Nanobody changes at the Trp105 face of an anti-anti-sigma factor

The target is a bacterial anti-anti-sigma factor, a protein that frees a sigma factor by engaging the anti-sigma factor that restrains it. The sequence shown may be one domain of a longer protein. The binder is a nanobody of 118 residues. Both chains are numbered sequentially from the first residue shown, so the nanobody numbers do not follow an antibody scheme.

Target sequence: MGVPLIEHDRYLLVPIQSRLTDTELSELRAALLRWVREQHPRGVMIDVTLLDVLDAYAVRTLSDVGHWARLGGAPTVVVGIRSEVAQAMDRFGLAFEEVATAPNWAEGLRVLAESA

Starting nanobody sequence: QVQLVESGGGLVQPGGSLRLSCVASGFTFSDSIMNWFRQAPGKEREFVAGVIIIFGSTYYADSVKGRFTVSRDDAKNTVYLQMNSLKPEDTGVYYCKRHDYNSPDELWGQGTQVTVSS

Predicted starting complex, target first:
Amino acid sequence: MGVPLIEHDRYLLVPIQSRLTDTELSELRAALLRWVREQHPRGVMIDVTLLDVLDAYAVRTLSDVGHWARLGGAPTVVVGIRSEVAQAMDRFGLAFEEVATAPNWAEGLRVLAESA
Amino acid sequence: QVQLVESGGGLVQPGGSLRLSCVASGFTFSDSIMNWFRQAPGKEREFVAGVIIIFGSTYYADSVKGRFTVSRDDAKNTVYLQMNSLKPEDTGVYYCKRHDYNSPDELWGQGTQVTVSS
């Protein structure tokens, strides 16, 4: 799996570099949840700044990560949803559920710190 | 007056090396998440490597791991991409991209051409 998983100050930082196939998203989900189970991070931050689209499968998969990571003790935030991506999501009725969103890294880390 | 200026591109033989620079100005360098991208003719722009300046964490695309290294010089507000063992498939325009910890703003440089051929 080609998505970097970076640990900093016991947070798991996940900068997604390009659009992922459904298979790659499933693999990312599995890798993130394994990390949560094994390393017990303070939280997970998923950066989608580089993505120009988030389809239904991506939104569901990342929301699912948030759900299971929270049950494993790690709140999750998605950062960097571009305004045009958010508008498209709204038009197609897509929304992140059970995972927080924030506009940038600073706010995302603040959200995670408050959730702990 | 916010800008990124890439330099250091050129023509090099396979197996050779180049060092790219990205000089940043007009923003707080330590708040930056800096990425290198490349684009070959007729292809989509692809991620190469990045650094989270405040954390010092670097990360790489699988295709360049072990051959490319990101570094920085904070005093010069500069990020470098050291490219070793270059291959023809590394040919393209290399872009520096920045986004900020504290805002959704992103910024692209103009790019520098890298050509790897005999």
């Amino acid at each position: 799996m080609g998505v970097p998983l970076i640990e900093h100050d016991r947070y798991l930082l996940v900068p997604i570099q390009s659009r992922l196939t459904d298979t790659e998203l499933s693999e990312l989900r599995a890798a993130l949840l394994r990390w949560v189970r094994e390393q017990h991070p303070r939280g997970v931050m998923i950066d989608v700044t580089l993505l120009d689209v988030l389809d239904a499968y991506a939104v569901r998969t990342l929301s699912d990560v948030g759900h299971w990571a929270r049950l494993g003790g790690a709140p999750t935030v998605v950062v960097g949803i571009r305004s045009e991506v958010a508008q498209a999501m709204d038009r197609f009725g897509l929304a992140f559920e059970e995972v927080a969103t924030a506009p940038n890294w600073a706010e995302g880390l603040r959200v995670l710190a408050e959730s702990a | 007056q916010v800008q990124l200026v890439e330099s250091g591109g050129g023509l090099v033989q396979p197996g050779g090396s180049l060092r790219l620079s990205c000089v940043a100005s007009g923003f707080t360098f330590s708040d930056s998440i800096m990425n290198w991208f490349r684009q070959a003719p007729g292809k989509e722009r692809e991620f190469v490597a990045g650094v989270i300046i405040i954390f010092g964490s670097t990360y790489y695309a699988d295709s360049v791991k072990g051959r490319f290294t990101v570094s920085r010089d904070d005093a010069k507000n500069t990020v470098y991409l050291q490219m070793n063992s270059l291959k023809p498939e590394d040919t393209g325009v290399y872009y520096c991209k920045r986004h900020d910890y504290n805002s959704p703003d992103e910024l692209w440089g103009q790019g520098t051409q890298v050509t790897v051929s005999s």

All structures and binding calls on this page are computed; none of them comes from an experiment.

The site on the target brings together several kinds of surface. Trp105, Ala106 and Leu109 lie in a helix, and Ile6, His8, Leu13 and Pro15 lie in strands. Loops supply Pro4, Gln17, Thr49, Leu50, Gly80, Arg82, Pro103 and Asn104. Much of this is nonpolar, with Arg82 adding a positive charge at one edge.

In the starting model, the nanobody's Ile33 (CDR1) and Ile52 (CDR2) sit against target Trp105, and Ile52 also reaches Ile6. Phe55 (CDR2) covers His8 and Leu13, while Tyr59 (CDR2) lies on Pro4 and Ile6. Framework residue Phe47 rests on Gln17. In CDR3, Lys97 lies along Leu50, His99 hydrogen-bonds to Asp47 and touches Thr49, Tyr101 meets Trp105 through both backbone and side chain, the backbone of Asn102 hydrogen-bonds to Asn104, and Glu106 forms a salt bridge with Arg82. Each mutant below is built on the best design up to that point, called the template.

The first mutant carries S57Y, in CDR2. In this variant, the binder's hold on the target is predicted to be weaker, so the template stays as it is. Ser57 makes only slight contact with target Ile6. Tyr57 is much larger, yet the model cannot place it reliably against the target. A likely reading is that the added bulk finds no settled spot here.

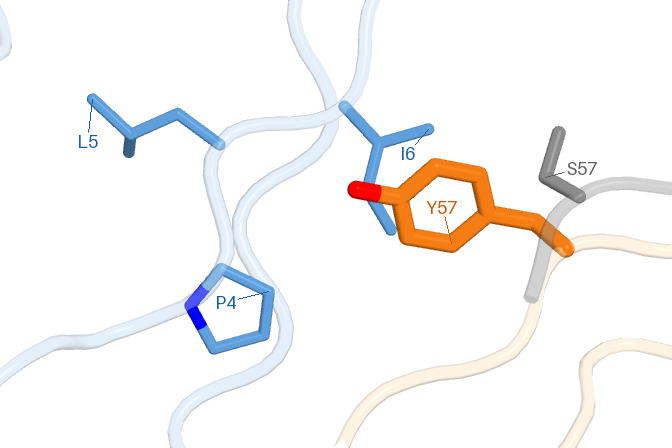
Close-up of S57Y near target Pro4, Leu5 and Ile6, with the old side chain in gray, the new one in orange and the target's residues in blue. Only one of the repeated predictions is pictured each time, with dashes for its possible hydrogen bonds; the text counts only contacts that most of the models share.

The next mutant carries N102Y, in CDR3. The predicted binding call is greatly improved relative to the template, and the change is carried forward. The backbone of residue 102 hydrogen-bonds to target Asn104 before and after, so that link is not what differs. What is new is the side chain: Tyr102 lies against Ala106 on the helix, where Asn102 has no such contact. The gain probably comes from the larger aromatic surface covering a small nonpolar residue.

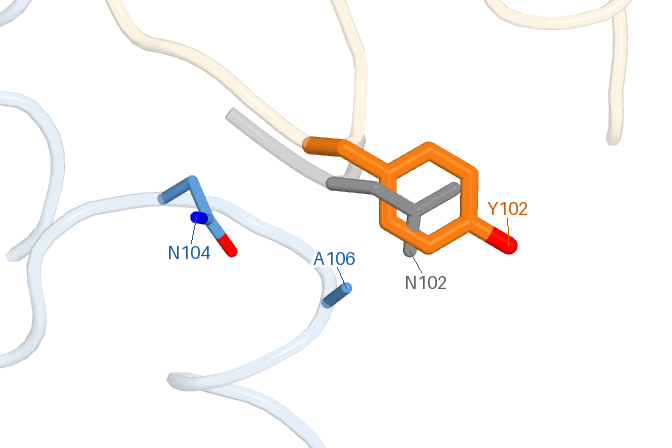
Close-up of N102Y with target Asn104 and Ala106.

The mutant with F55Y, H99Y and E106S changes one CDR2 residue and two CDR3 residues. Relative to the template, it probably binds far worse, and it is set aside. In the template, Phe55 covers target His8, Leu13, Trp105 and Leu109, His99 hydrogen-bonds to Asp47 and touches Thr49, and Glu106 pairs with Arg82. None of the three replacements has a reliable modelled position at the interface. Losing all of these contacts together fits the large drop, but the mutant cannot say which change matters most.

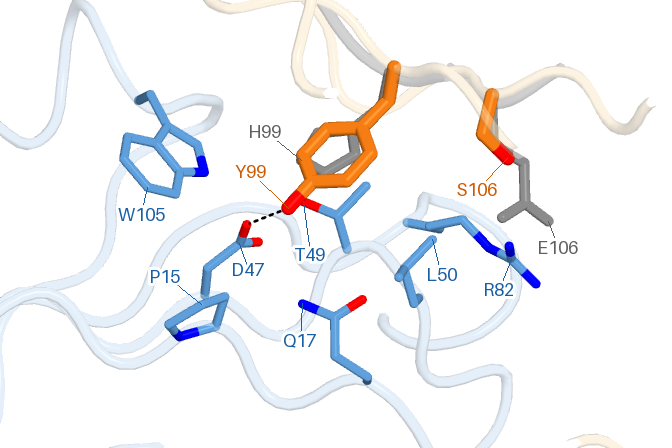
Close-up of H99Y and E106S with target Pro15, Gln17, Asp47, Thr49, Leu50, Arg82 and Trp105.

The mutant with E106I, near the end of CDR3, is predicted to be a far stronger binder than the template, and the change is carried forward. Glu106 forms a salt bridge with target Arg82. Ile106 gives up that charge pairing and instead lies against Thr49, Leu50 and the side of Arg82. Nonpolar contact spread over three residues seems to be worth more here than a single charged pair, perhaps because a charged side chain is costly to strip of water.

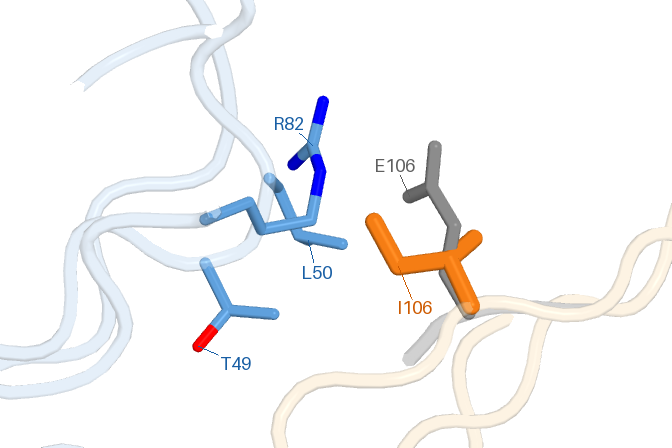
Close-up of E106I with target Thr49, Leu50 and Arg82.

The mutant with Y102N puts asparagine back at position 102 while keeping Ile106. Its predicted binding trails that of the template, which keeps Tyr102. The backbone hydrogen bond to target Asn104 survives, but the side-chain contact with Ala106 disappears. This is the reverse of the earlier N102Y change, and it points the same way: the tyrosine side chain appears to help whether residue 106 is glutamate or isoleucine.

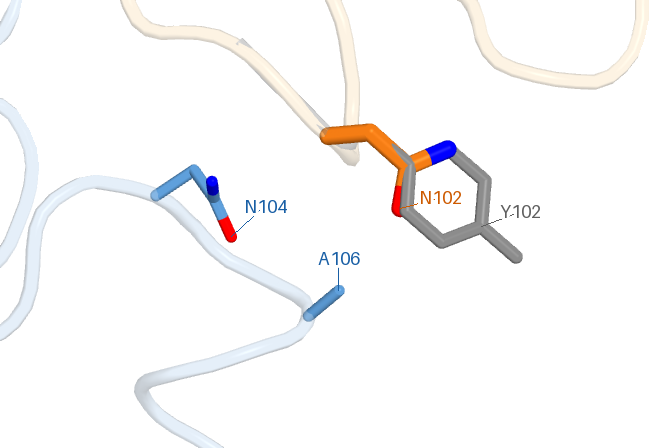
Close-up of Y102N with target Asn104 and Ala106.

The mutant with S103T makes a small change in CDR3, adding one methyl group. The binder's predicted hold on the target is about the same, and the template is kept. Ser103 only grazes target Asn104, and Thr103 does likewise. Both side chains are small and carry a hydroxyl, so a near-neutral result is unsurprising.

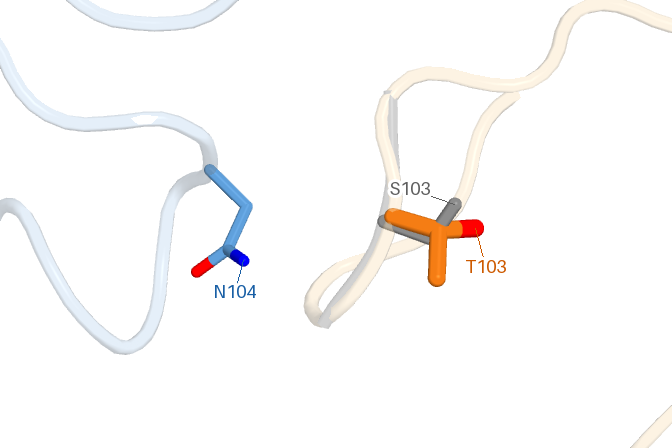
Close-up of S103T with target Asn104.

The mutant with Y59L replaces a CDR2 tyrosine with a smaller aliphatic residue. The predicted binding call is much weakened relative to the template, and the change is dropped. Leu59 still touches the same target residues as Tyr59, namely Pro4, Ile6 and Pro15. The one listed loss is nearby, where the binder's Phe47 no longer reaches Pro4. That loss alone hardly accounts for so large a drop, so the contacts leave much of this result unexplained.

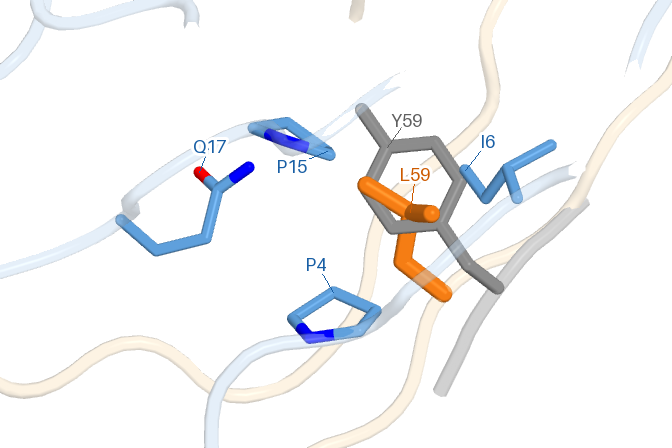
Close-up of Y59L with target Pro4, Ile6, Pro15 and Gln17.

The mutant with I52W puts a large aromatic residue in CDR2. Relative to the template, it probably binds far worse, and the template stands. Ile52 lies against target Trp105. Trp52 has no dependable modelled position on the target at all. Tryptophan is much bulkier than isoleucine, and the space beside Trp105 is probably too limited for it.

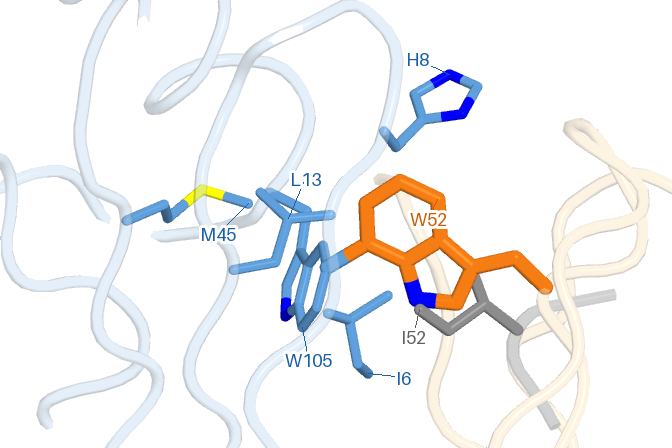
Close-up of I52W with target Ile6, His8, Leu13, Met45 and Trp105.

The mutant with K97V, H99T and S103T makes three changes in CDR3. Together they are predicted to leave the binder stronger than the template, and all three are carried forward. Lys97 lies along target Leu50, whereas Val97 makes only light contact with it. His99 hydrogen-bonds to Asp47 and touches Thr49; Thr99 loses the hydrogen bond, keeps Thr49 and adds Leu50. Thr103 still grazes Asn104, as Ser103 did. Elsewhere, the binder's Ile52 gains Ile6 while Tyr59 loses Pro15. Since S103T is about neutral when tried alone, the gain more likely lies with K97V, H99T or both, but nothing separates those two.

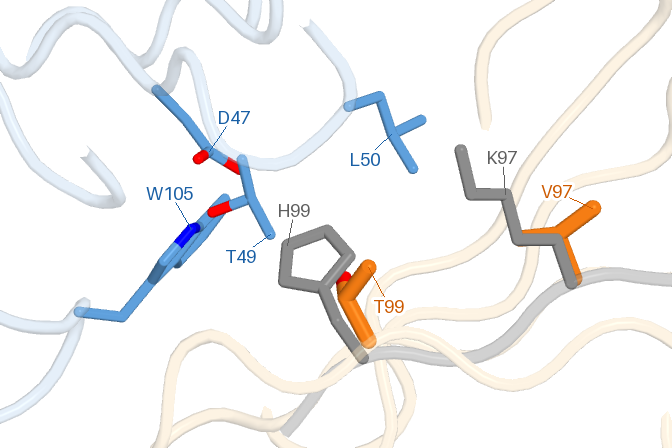
Close-up of K97V and H99T with target Asp47, Thr49, Leu50 and Trp105.

The mutant with Y59N, Y102S and I106V alters one CDR2 and two CDR3 positions. Its predicted binding trails that of the template by a wide margin, so none of the three is kept. Asn59 keeps target Pro4 but loses Ile6. Ser102 keeps the backbone hydrogen bond to Asn104 but loses Ala106. Val106 keeps Thr49 and Leu50 but no longer reaches Arg82. The binder's Asn35 also loses a hydrogen bond to Gln17, Phe47 loses Pro4 and Ile52 loses Ile6. All three new side chains are smaller than the old ones, which fits the shrinking contact, though their shares in the drop are unknown.

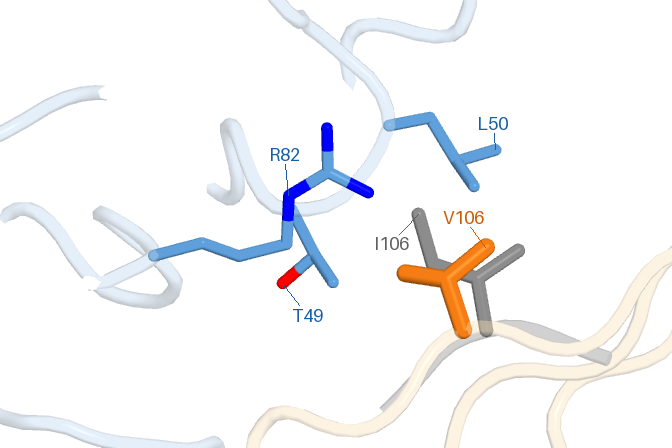
Close-up of I106V with target Thr49, Leu50 and Arg82.

The mutant with I33V, I52W and Y102Q spans all three CDRs. The binder's hold on the target is predicted to be far weaker, and the template is unchanged. Val33 stays against target Trp105. Trp52 leaves Ile6 and Trp105 for Leu13 and Met45. Gln102 keeps the backbone hydrogen bond to Asn104 but loses Ala106. The binder's Tyr101 also loses its backbone link to Trp105 and its contact with Leu109, while Ile54 gains Trp105 and Tyr59 gains Pro15. I52W is also far worse by itself, so it may well contribute here, but the mutant does not isolate it.

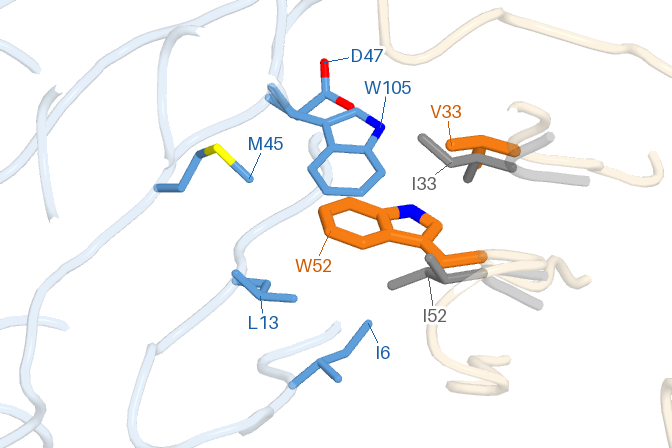
Close-up of I33V and I52W with target Ile6, Leu13, Met45, Asp47 and Trp105.

The mutant with I33M, F55H and P104A touches CDR1, CDR2 and CDR3. The predicted binding call is much weakened relative to the template, which stays in place. Met33 still lies against target Trp105. His55 gains a hydrogen bond to His8, but it gives up Leu13, Trp105 and Leu109. Ala104, like Pro104, makes only light loop contacts. Ile52 also loses Ile6. The polar ring at position 55 may suit these nonpolar neighbors poorly, though three changes are mixed here.

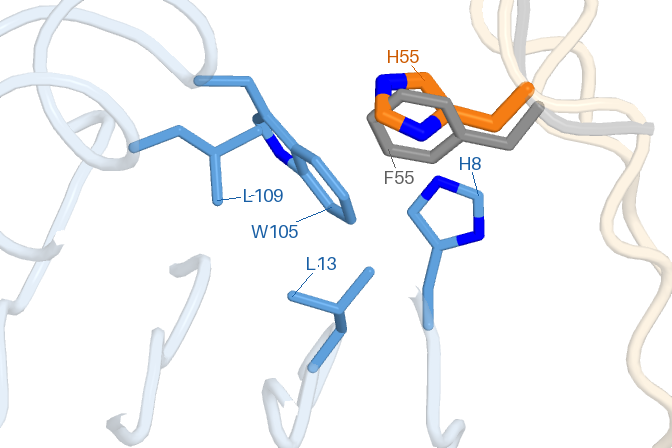
Close-up of F55H with target His8, Leu13, Trp105 and Leu109.

The mutant with I33P, F55G and P104V changes the same three positions differently. Relative to the template, it probably binds far worse, and it is not kept. Pro33 still touches target Trp105, and Val104 makes firmer contact with Gly80 and Arg82 than Pro104 does. Gly55 has no side chain to cover the target and keeps no steady contact. The binder's Ile54 picks up His8, but Asn35 loses its hydrogen bond to Gln17 and Phe47 loses Pro4. The missing ring at position 55 is a plausible cause, not yet a separated one.

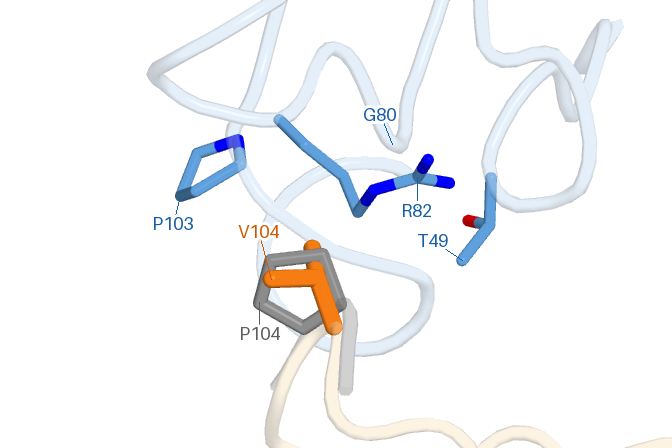
Close-up of P104V with target Thr49, Gly80, Arg82 and Pro103.

The mutant with Y101L, T103H and I106E makes three changes within CDR3. It is predicted to be a weaker binder than the template, and the changes are dropped. Leu101 keeps the backbone hydrogen bonds to target Trp105 and Ala106, but its side chain touches only Trp105, whereas Tyr101 also covers Ala106 and Leu109. His103 grazes Asn104 as before. Glu106 regains the salt bridge with Arg82 and keeps Leu50, but loses Thr49. The binder's Phe55 loses Leu109 as well. Glutamate at 106 also looks inferior in the earlier E106I comparison, but its share here remains open.

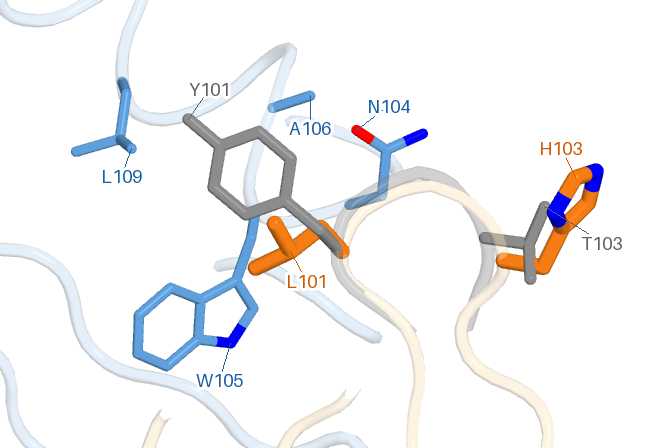
Close-up of Y101L and T103H with target Asn104, Trp105, Ala106 and Leu109.

The mutant with Y59W exchanges one CDR2 aromatic for a larger one. Its predicted binding trails that of the template, so Tyr59 remains. Trp59 keeps target Pro4 and Ile6 and even adds Pro15. Around it, however, the binder's Phe47 loses Pro4 and Ile52 loses Ile6. The extra bulk may disturb these neighbors, so that more contact at one residue does not mean a better interface overall.

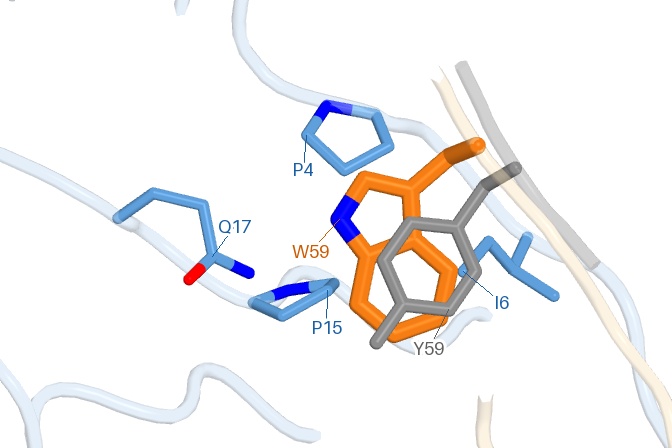
Close-up of Y59W with target Pro4, Ile6, Pro15 and Gln17.

The mutant with F55Y, T99Q and Y101Q covers CDR2 and CDR3. The binder's hold on the target is predicted to be far weaker, and the template is retained. Tyr55 keeps target His8 and Leu13 but loses Trp105 and Leu109. Gln99 gains a hydrogen bond to Asp47 and loses Leu50. Gln101 keeps its backbone hydrogen bonds, yet its side chain no longer covers Trp105, Ala106 or Leu109. Tyr59 gains Pro15. The overall shift is from nonpolar contact toward polar groups, which probably suits this surface badly, but the three effects cannot be told apart.

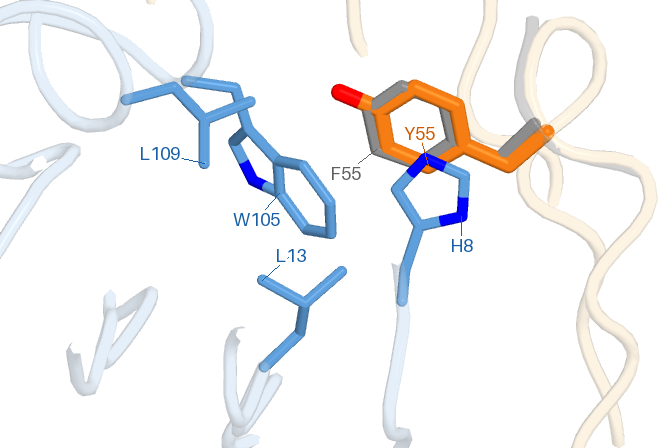
Close-up of F55Y with target His8, Leu13, Trp105 and Leu109.

The mutant with F55G tests position 55 alone. The predicted binding call is much weakened relative to the template, and Phe55 stays. Phe55 covers target His8, Leu13, Trp105 and Leu109, and Gly55 merely grazes His8. With no other change present, the drop can be assigned to this position, most likely to the loss of the nonpolar ring.

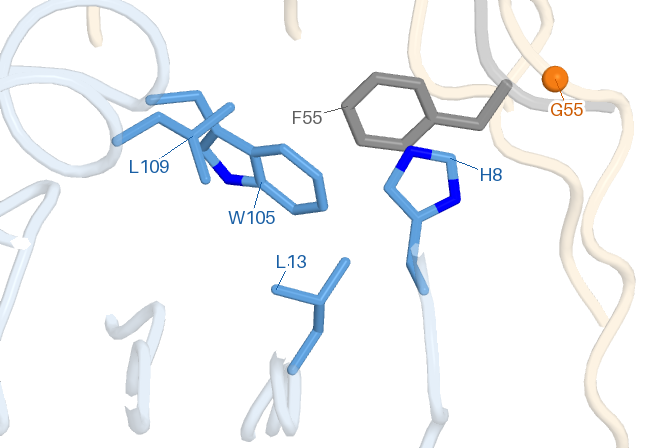
Close-up of F55G with target His8, Leu13, Trp105 and Leu109.

The mutant with Y59P puts a small, rigid residue in place of the CDR2 tyrosine. Relative to the template, it probably binds far worse, and the template is left alone. Pro59 still touches target Pro4 and Ile6, just as Tyr59 does, so the listed contacts do not explain the drop. Proline restricts the backbone, which may matter, but the model's contacts do not show it.

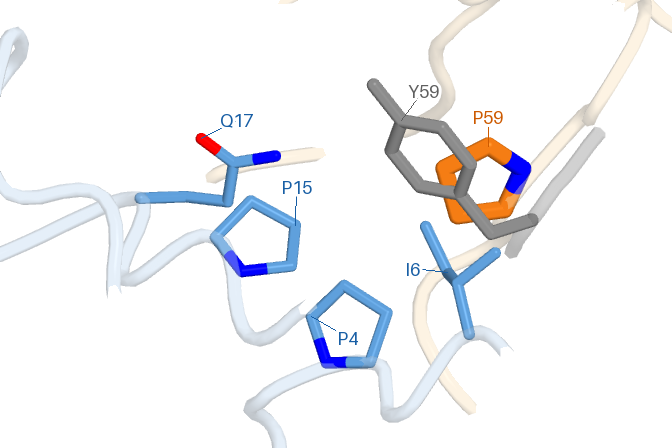
Close-up of Y59P with target Pro4, Ile6, Pro15 and Gln17.

The overall best is therefore the template that carries N102Y, E106I, K97V, H99T and S103T. It is predicted to bind far better than the starting nanobody, and its modelled interface is confident.

Final nanobody sequence: QVQLVESGGGLVQPGGSLRLSCVASGFTFSDSIMNWFRQAPGKEREFVAGVIIIFGSTYYADSVKGRFTVSRDDAKNTVYLQMNSLKPEDTGVYYCVRTDYYTPDILWGQGTQVTVSS

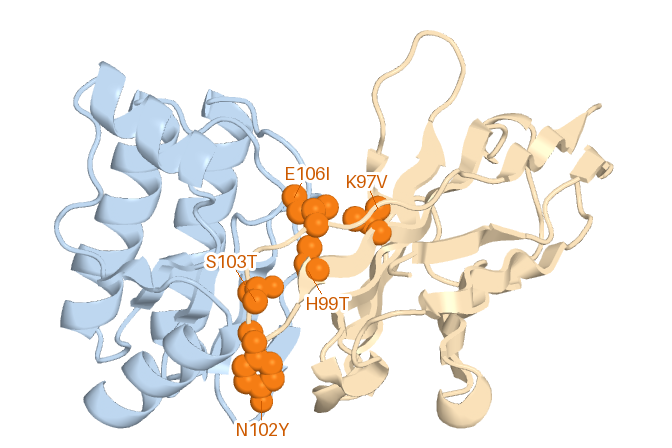
The whole final complex, with the target in pale blue, the binder in pale orange and the side chains that differ from the start as orange spheres.

What this target wants, as far as the predictions go, is a broad nonpolar face built from CDR2 and CDR3. Position 55 needs a phenylalanine that spans His8, Leu13, Trp105 and Leu109: glycine alone is far worse, and the mutants containing tyrosine or histidine there also fall. Position 59 favors tyrosine over leucine, tryptophan and proline, even where contacts with Pro4 and Ile6 persist, so contact lists alone are a poor guide there. Position 52 favors isoleucine, and tryptophan is best avoided.

In CDR3, position 102 favors tyrosine, whose side chain covers Ala106 while its backbone holds Asn104. Position 106 favors isoleucine over glutamate, so pairing a charge with Arg82 is not the better choice; valine and serine appear only in weaker combinations. Tyr101 seems worth keeping for its cover of Trp105, Ala106 and Leu109, though leucine and glutamine were tried only alongside other changes. Val97 and Thr99 are favored as a pair next to Leu50, with their separate shares unknown, and position 103 tolerates serine or threonine.

Doubt remains at positions 33 and 104, where every replacement came with a change at 52 or 55. Ile33 and Pro104 are simply the safe choices. The predictions also advise against adding bulk at position 57, and against trading nonpolar cover of the Trp105 helix for isolated polar contacts.